Substitutions in a minibinder against a stress-response A/B barrel protein

The target is a stress-response A/B barrel domain-containing protein from Tremellomycetes.

Target sequence: MPKIVHIVLWKLKRPSALTSTSTEEVLAKAKEAINALKNVPGPESVHLGPPLLDARAKGFDYGLYSIFSSAEALQTYAVSEAHVKVVTENVRPNVDDVFAYDFVLEE

Starting binder sequence: NNFSEAEMTRIVMKALKIFAKEVFGIDDPSGMLRVAKKHARKEGAETEAEITAKVKEFVEFNV

A model of the two together, with the target as the first chain:
Amino acid sequence: MPKIVHIVLWKLKRPSALTSTSTEEVLAKAKEAINALKNVPGPESVHLGPPLLDARAKGFDYGLYSIFSSAEALQTYAVSEAHVKVVTENVRPNVDDVFAYDFVLEE
Amino acid sequence: NNFSEAEMTRIVMKALKIFAKEVFGIDDPSGMLRVAKKHARKEGAETEAEITAKVKEFVEFNV
Repeated sequence: MPKIVHIVLWKLKRPSALTSTSTEEVLAKAKEAINALKNVPGPESVHLGPPLLDARAKGFDYGLYSIFSSAEALQTYAVSEAHVKVVTENVRPNVDDVFAYDFVLEE
Repeated sequence: NNFSEAEMTRIVMKALKIFAKEVFGIDDPSGMLRVAKKHARKEGAETEAEITAKVKEFVEFNV
């Protein structure tokens, strides 16, 4: 069964102009919250990080790269209560936009 | 909203079957039902159309 690469990119919310909270602090907190995805069972591996080069990132601030043993494993993960909970509680409050791109890992 | 639990389940499951198939390619989204209902209620959806829209949004972000 072929493995699946699961890639997710996020645009993170910025603080409003009416607050004194620094942009750096807000973004760091958002990334920390999104890192809870590392605790969700299902993937063989999970890696998160910011773009190496902002100019080419099209406004995305944070990304996830993960490997699944099969398409069925990815589908089970996607609808799992553990995944849905983390996305709802840790991801959605911190992001303005999401992009996902999955493909078969050719080995 | 004024929908019973059974009516909420019907509306939410109908929307999940459409959007989870479109986004994830799955035929049985029953594992998402409880949290999708909770999301639609938290967002204050009152009509079937509003509930459907909130379920769509929920599914599209659940990657």

All structures and outcomes here are predicted by a model, and none has been checked by experiment.

The first mutant puts glutamine in place of Phe58, which sits in the binder's third helix and rests against the target's Val84. It ranks lower than the start, which remains the working design. The model cannot place it reliably, but a polar amide is probably a poor partner for valine.

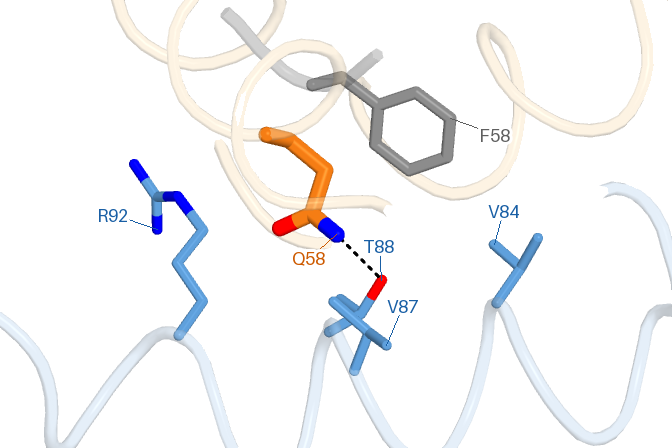
Glutamine (orange) in place of Phe58 (gray), with the target's Val84, Val87, Thr88 and Arg92 in blue. Here and below, any dashes link polar atoms that lie close in one sampled model; the text goes by what most predictions agree on, which may be fewer bonds.

Next is leucine in place of Asn62, a residue in the binder's tail that hydrogen-bonds to the target's Ala78 backbone and touches its Val84. Predicted affinity is about the same, so asparagine stays. Leucine lies against target residues Ala78, Val79, His83 and Val84, and the added packing may offset the lost hydrogen bond.

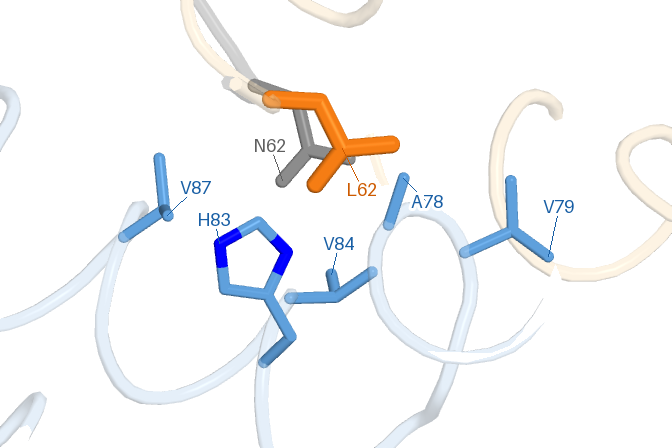
Leucine in place of Asn62, with target residues Ala78, Val79, His83 and Val84.

Glutamate in place of Phe61 changes a third-helix residue that contacts the target's Arg92, Val95, Asp97 and Val98. By the model, this mutant is far less likely to bind, and it is dropped. Its position on the target is uncertain; presumably a charge is costly beside two valines and an aspartate.

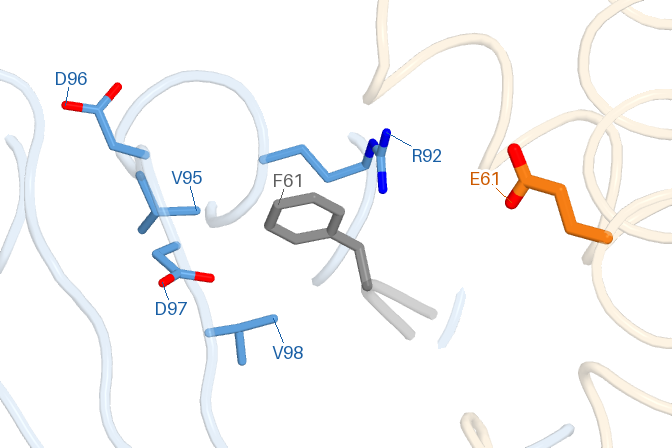
Glutamate in place of Phe61, laid onto the earlier design's pose, with target residues Arg92, Val95, Asp97 and Val98.

In the binder's first helix, tyrosine goes in place of Phe24, whose ring leans on the target's Ala78. The mutant ranks higher and becomes the working design. Tyr24 keeps that contact, reaches the target's Val79 and makes a backbone hydrogen bond to its Gln75. That bond does not use the new hydroxyl, so the benefit may come from a small shift in how the helix sits.

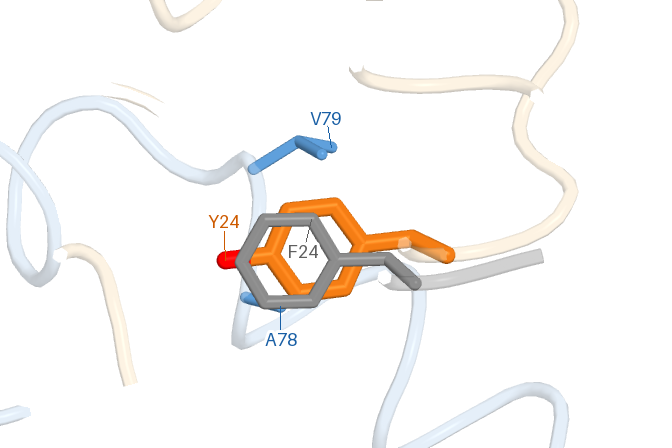
Tyrosine in place of Phe24, with target residues Ala78 and Val79.

Lysine in place of Val63 alters the binder's C-terminal residue, which touches Val8 and Ala100 on the target's strands and hydrogen-bonds through its backbone to the target's His6. Predicted affinity is far lower, and valine is retained. No dependable arrangement emerges; in this design, the tail may be unable to accommodate a charge at that nonpolar patch.

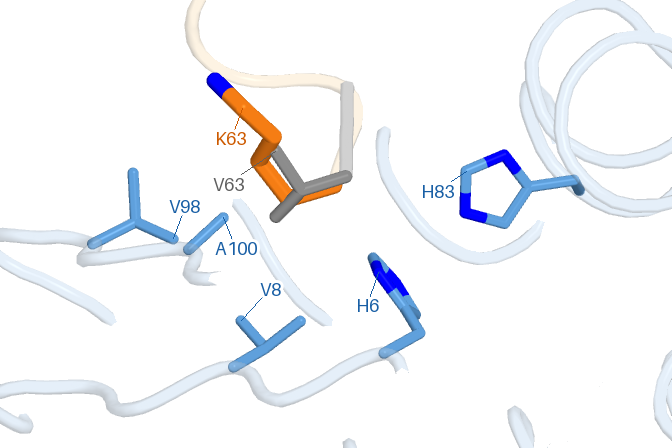
Lysine in place of Val63, with target residues His6, Val8 and Ala100.

Another mutant has isoleucine in place of Val63, at the same contact with the target's Val8 and Ala100. It ranks lower and is set aside. The model is unsure how it docks, but since isoleucine is also nonpolar, the trouble could be its extra bulk.

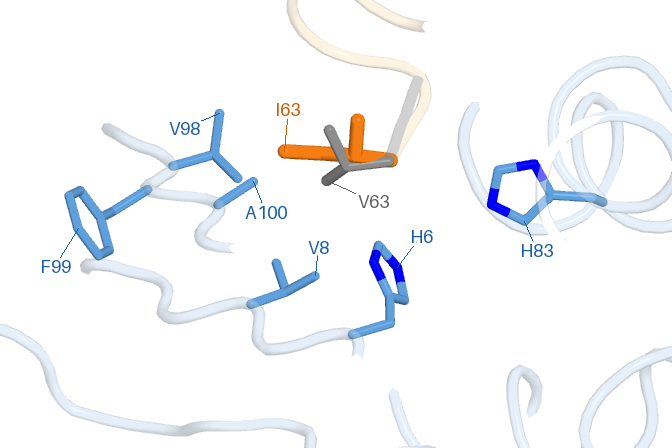
Isoleucine in place of Val63, with target residues His6, Val8, Val98 and Ala100.

Tyrosine in place of Phe58 adds a hydroxyl to the binder ring that meets the target's Val84. The model finds binding less likely, so the working design stands. There is no trustworthy pose to inspect, though this result and the glutamine one suggest that polar groups suit the site poorly.

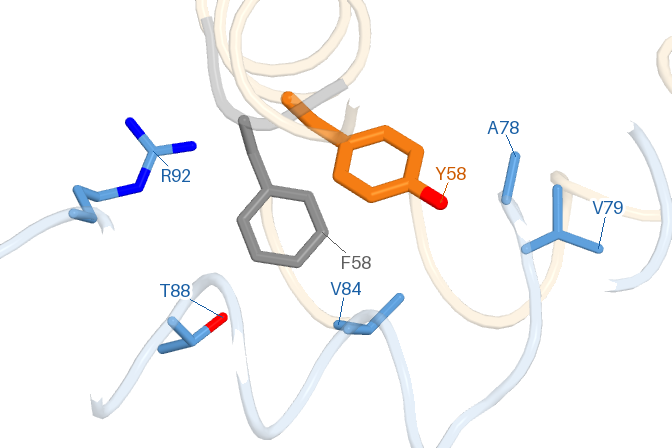
Tyrosine in place of Phe58, with target residues Val79, Val84 and Thr88.

In the loop after the binder's first helix, valine goes in place of Ile26, which lies against the target's Gln75 and Val79. This mutant ranks far higher, and Val26 joins Tyr24 in the working design. Valine touches the same residues, so the contacts do not explain the gain. Perhaps the shorter side chain lets the loop settle more comfortably.

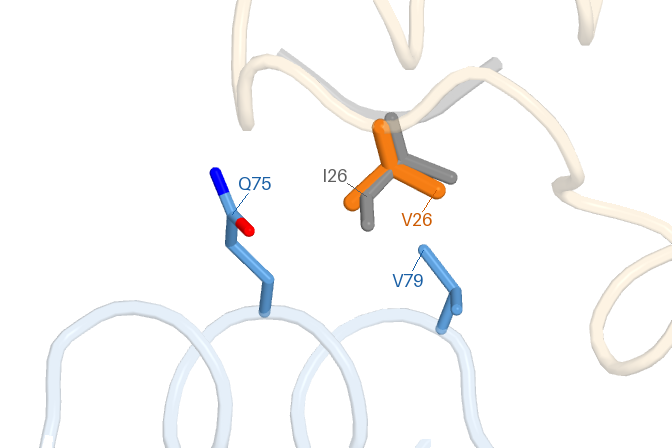
Valine in place of Ile26, with target residues Gln75 and Val79.

Lysine in place of Val63 is now tried on this background, where the valine touches the target's Val8 and Ala100 and its backbone bonds to the target's His83. Predicted affinity hardly moves, and valine stays. Lysine contacts target residues Val8, Val98 and Ala100, with backbone hydrogen bonds to His6 and His83. Its methylene groups may stand in for valine once Val26 steadies the complex; the cost of a substitution evidently depends on the rest of the design.

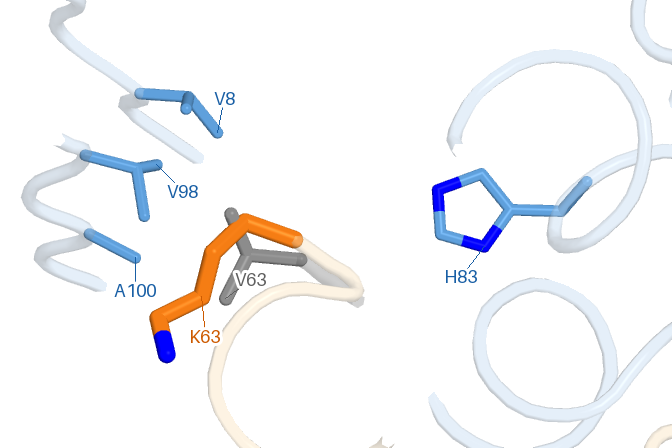
Lysine in place of Val63, with target residues Val8, His83, Val98 and Ala100.

Aspartate in place of Glu57 shortens a third-helix side chain that forms a salt bridge with the target's Arg92. The two designs rank about level, so glutamate is kept. Aspartate holds the bridge and adds a backbone hydrogen bond to that arginine, while the binder's Val35 gains contact with the target's Lys85. Either acid seems able to supply the charge.

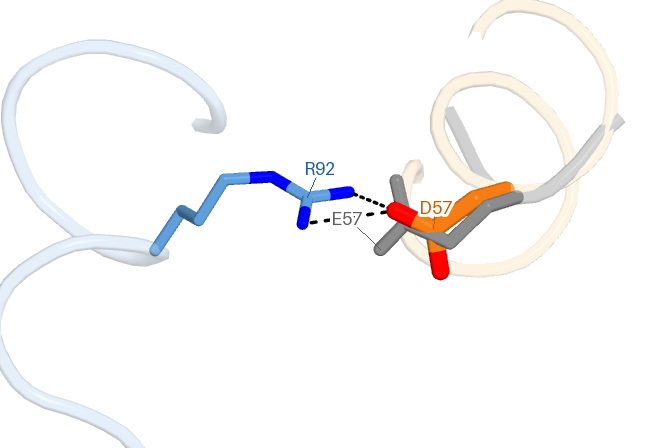
Aspartate in place of Glu57, with the target's Arg92.

On the binder's second helix, histidine goes in place of Arg34, the salt-bridge partner of the target's Glu81. By the model, binding is about as likely as before, and the substitution is not carried forward. Histidine only grazes the glutamate, suggesting that the bridge contributes little, as is common for ion pairs exposed to water.

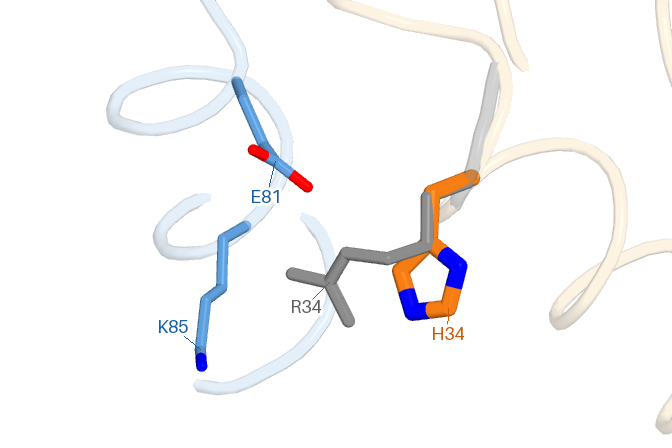
Histidine in place of Arg34, with target residues Glu81 and Lys85.

Phenylalanine in place of Met32 changes a second-helix residue lying against the target's Val79 and Val84. The mutant ranks far lower and is discarded. The ring touches the target's Ala78 and Val79 but leaves Val84. The binder's Tyr24 also loses its hold on target residues Gln75 and Val79, and the binder's Val35 parts from the target's Thr88. A rigid ring probably pries apart surfaces between which flexible methionine fits.

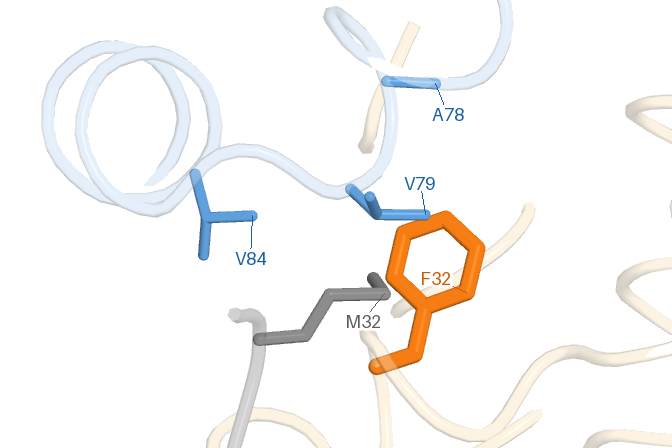
Phenylalanine in place of Met32, with target residues Ala78, Val79 and Val84.

Back in the third helix, leucine goes in place of Phe58, still in contact with the target's Val84. Predicted affinity is higher, and Leu58 enters the working design. Leucine keeps that contact, and the binder's Val35 now reaches the target's Lys85. A smaller side chain that remains nonpolar may let the neighboring helix sit closer.

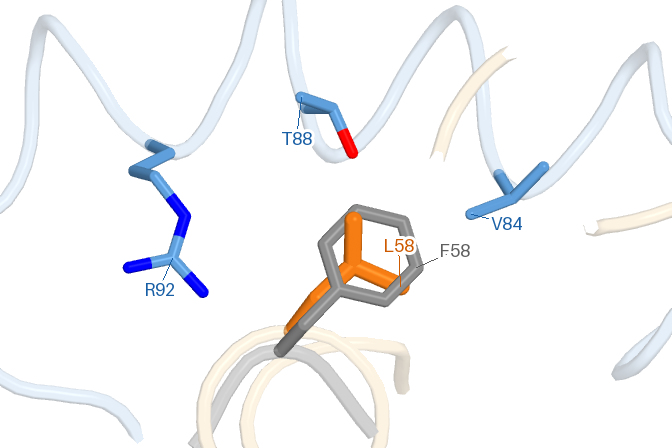
Leucine in place of Phe58, with target residues Val84, Thr88 and Arg92.

Valine in place of Leu58 further trims the side chain facing the target's Val84. This one ranks lower, so leucine remains. Valine only brushes the target's Val84 and Thr88 and is probably too short to fill the space; it is also less at home in a helix.

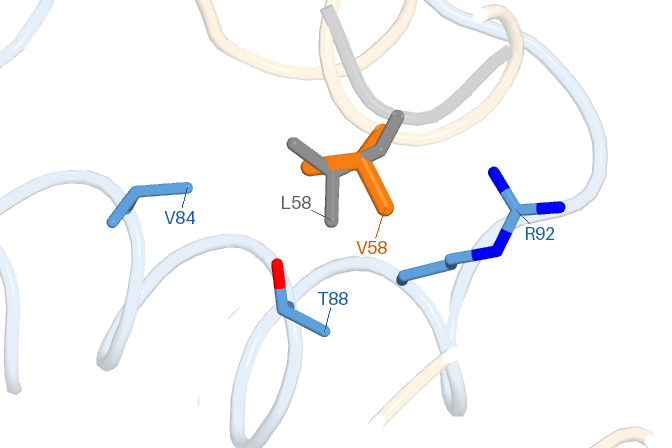
Valine in place of Leu58, with target residues Val84, Thr88 and Arg92.

Glutamine in place of Gly25 adds a side chain to a binder loop position in marginal contact with the target's Gln75. The ranking is essentially unchanged, and glycine stays. The contact remains just as faint, so the added atoms appear to find little to engage.

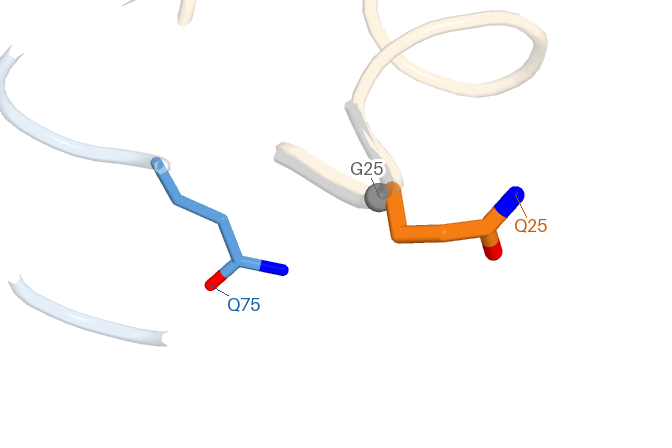
Glutamine in place of Gly25, with the target's Gln75.

Farther along that loop, methionine goes in place of Pro29, which only skims the target's Val79. The model rates this mutant far less likely to bind, and proline is kept. The complex cannot be placed with confidence, and so slight a contact hardly explains the loss. Proline may instead hold the loop in shape ahead of the second helix.

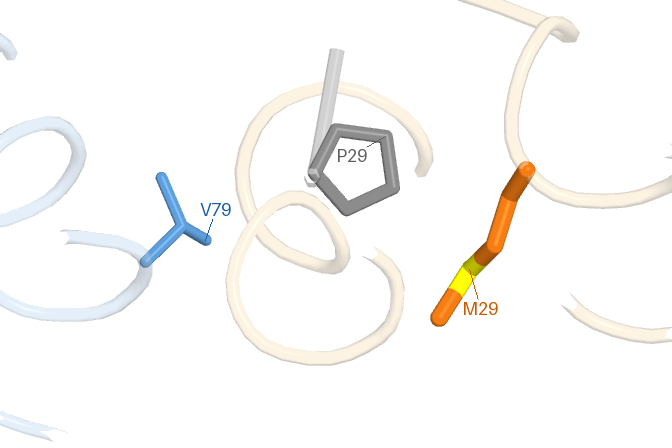
Methionine in place of Pro29, laid onto the earlier design's pose, with the target's Val79.

Tryptophan in place of Phe61 enlarges a binder ring that by now contacts the target's Val87, Val91, Arg92, Val95 and Val98. Predicted affinity is much the same, leaving the working design as it is. Tryptophan gives up the target's Val87 and Val91, keeps the others and picks up its Asp97, while the binder's His39 loses touch with the target's Arg92. The site seems to accept either aromatic ring without rewarding extra size.

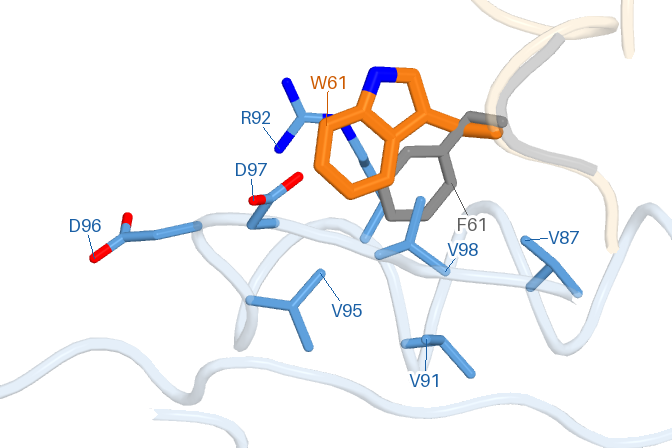
Tryptophan in place of Phe61, with target residues Val87, Val91, Arg92, Val95, Asp97 and Val98.

The best design overall carries tyrosine in place of Phe24, valine in place of Ile26 and leucine in place of Phe58. It ranks far higher than the start, and its interface is predicted with confidence.

Its sequence: NNFSEAEMTRIVMKALKIFAKEVYGVDDPSGMLRVAKKHARKEGAETEAEITAKVKELVEFNV

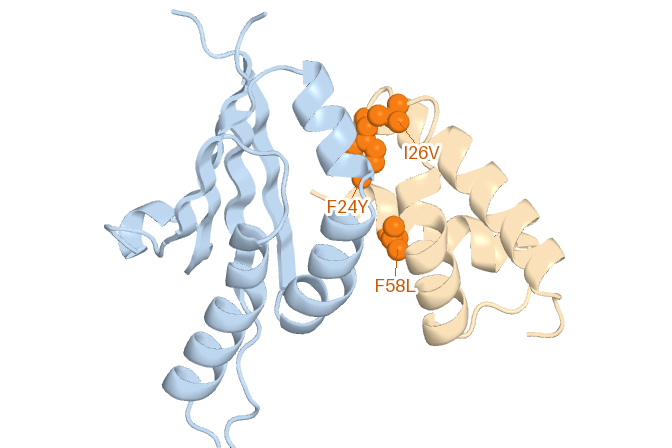
The whole final complex, with the target pale blue, the binder pale orange and the side chains that differ from the start as orange spheres.

The predictions favor a binder that covers the target's nonpolar surface with side chains of closely matched size. Around the target's Gln75, Ala78 and Val79, they prefer tyrosine at binder position 24 and valine at 26, with proline retained at 29. The target's Val84 is best served by flexible methionine at binder position 32 and medium-sized, nonpolar leucine at 58. An aromatic ring at binder position 61 covers the target's Arg92, Val95 and Val98, and valine at binder position 63 is the dependable choice against the target's Val8 and Ala100. Binder positions 25, 34, 57 and 62 each tolerate the one alternative tried, though only acids are compared opposite the target's Arg92 at position 57.

On the binder, the predictions argue against a negative charge at 61, a polar or undersized side chain at 58, a rigid ring at 32 and methionine at 29. Larger residues at 63 are a risk, with lysine tolerated only once Val26 is present.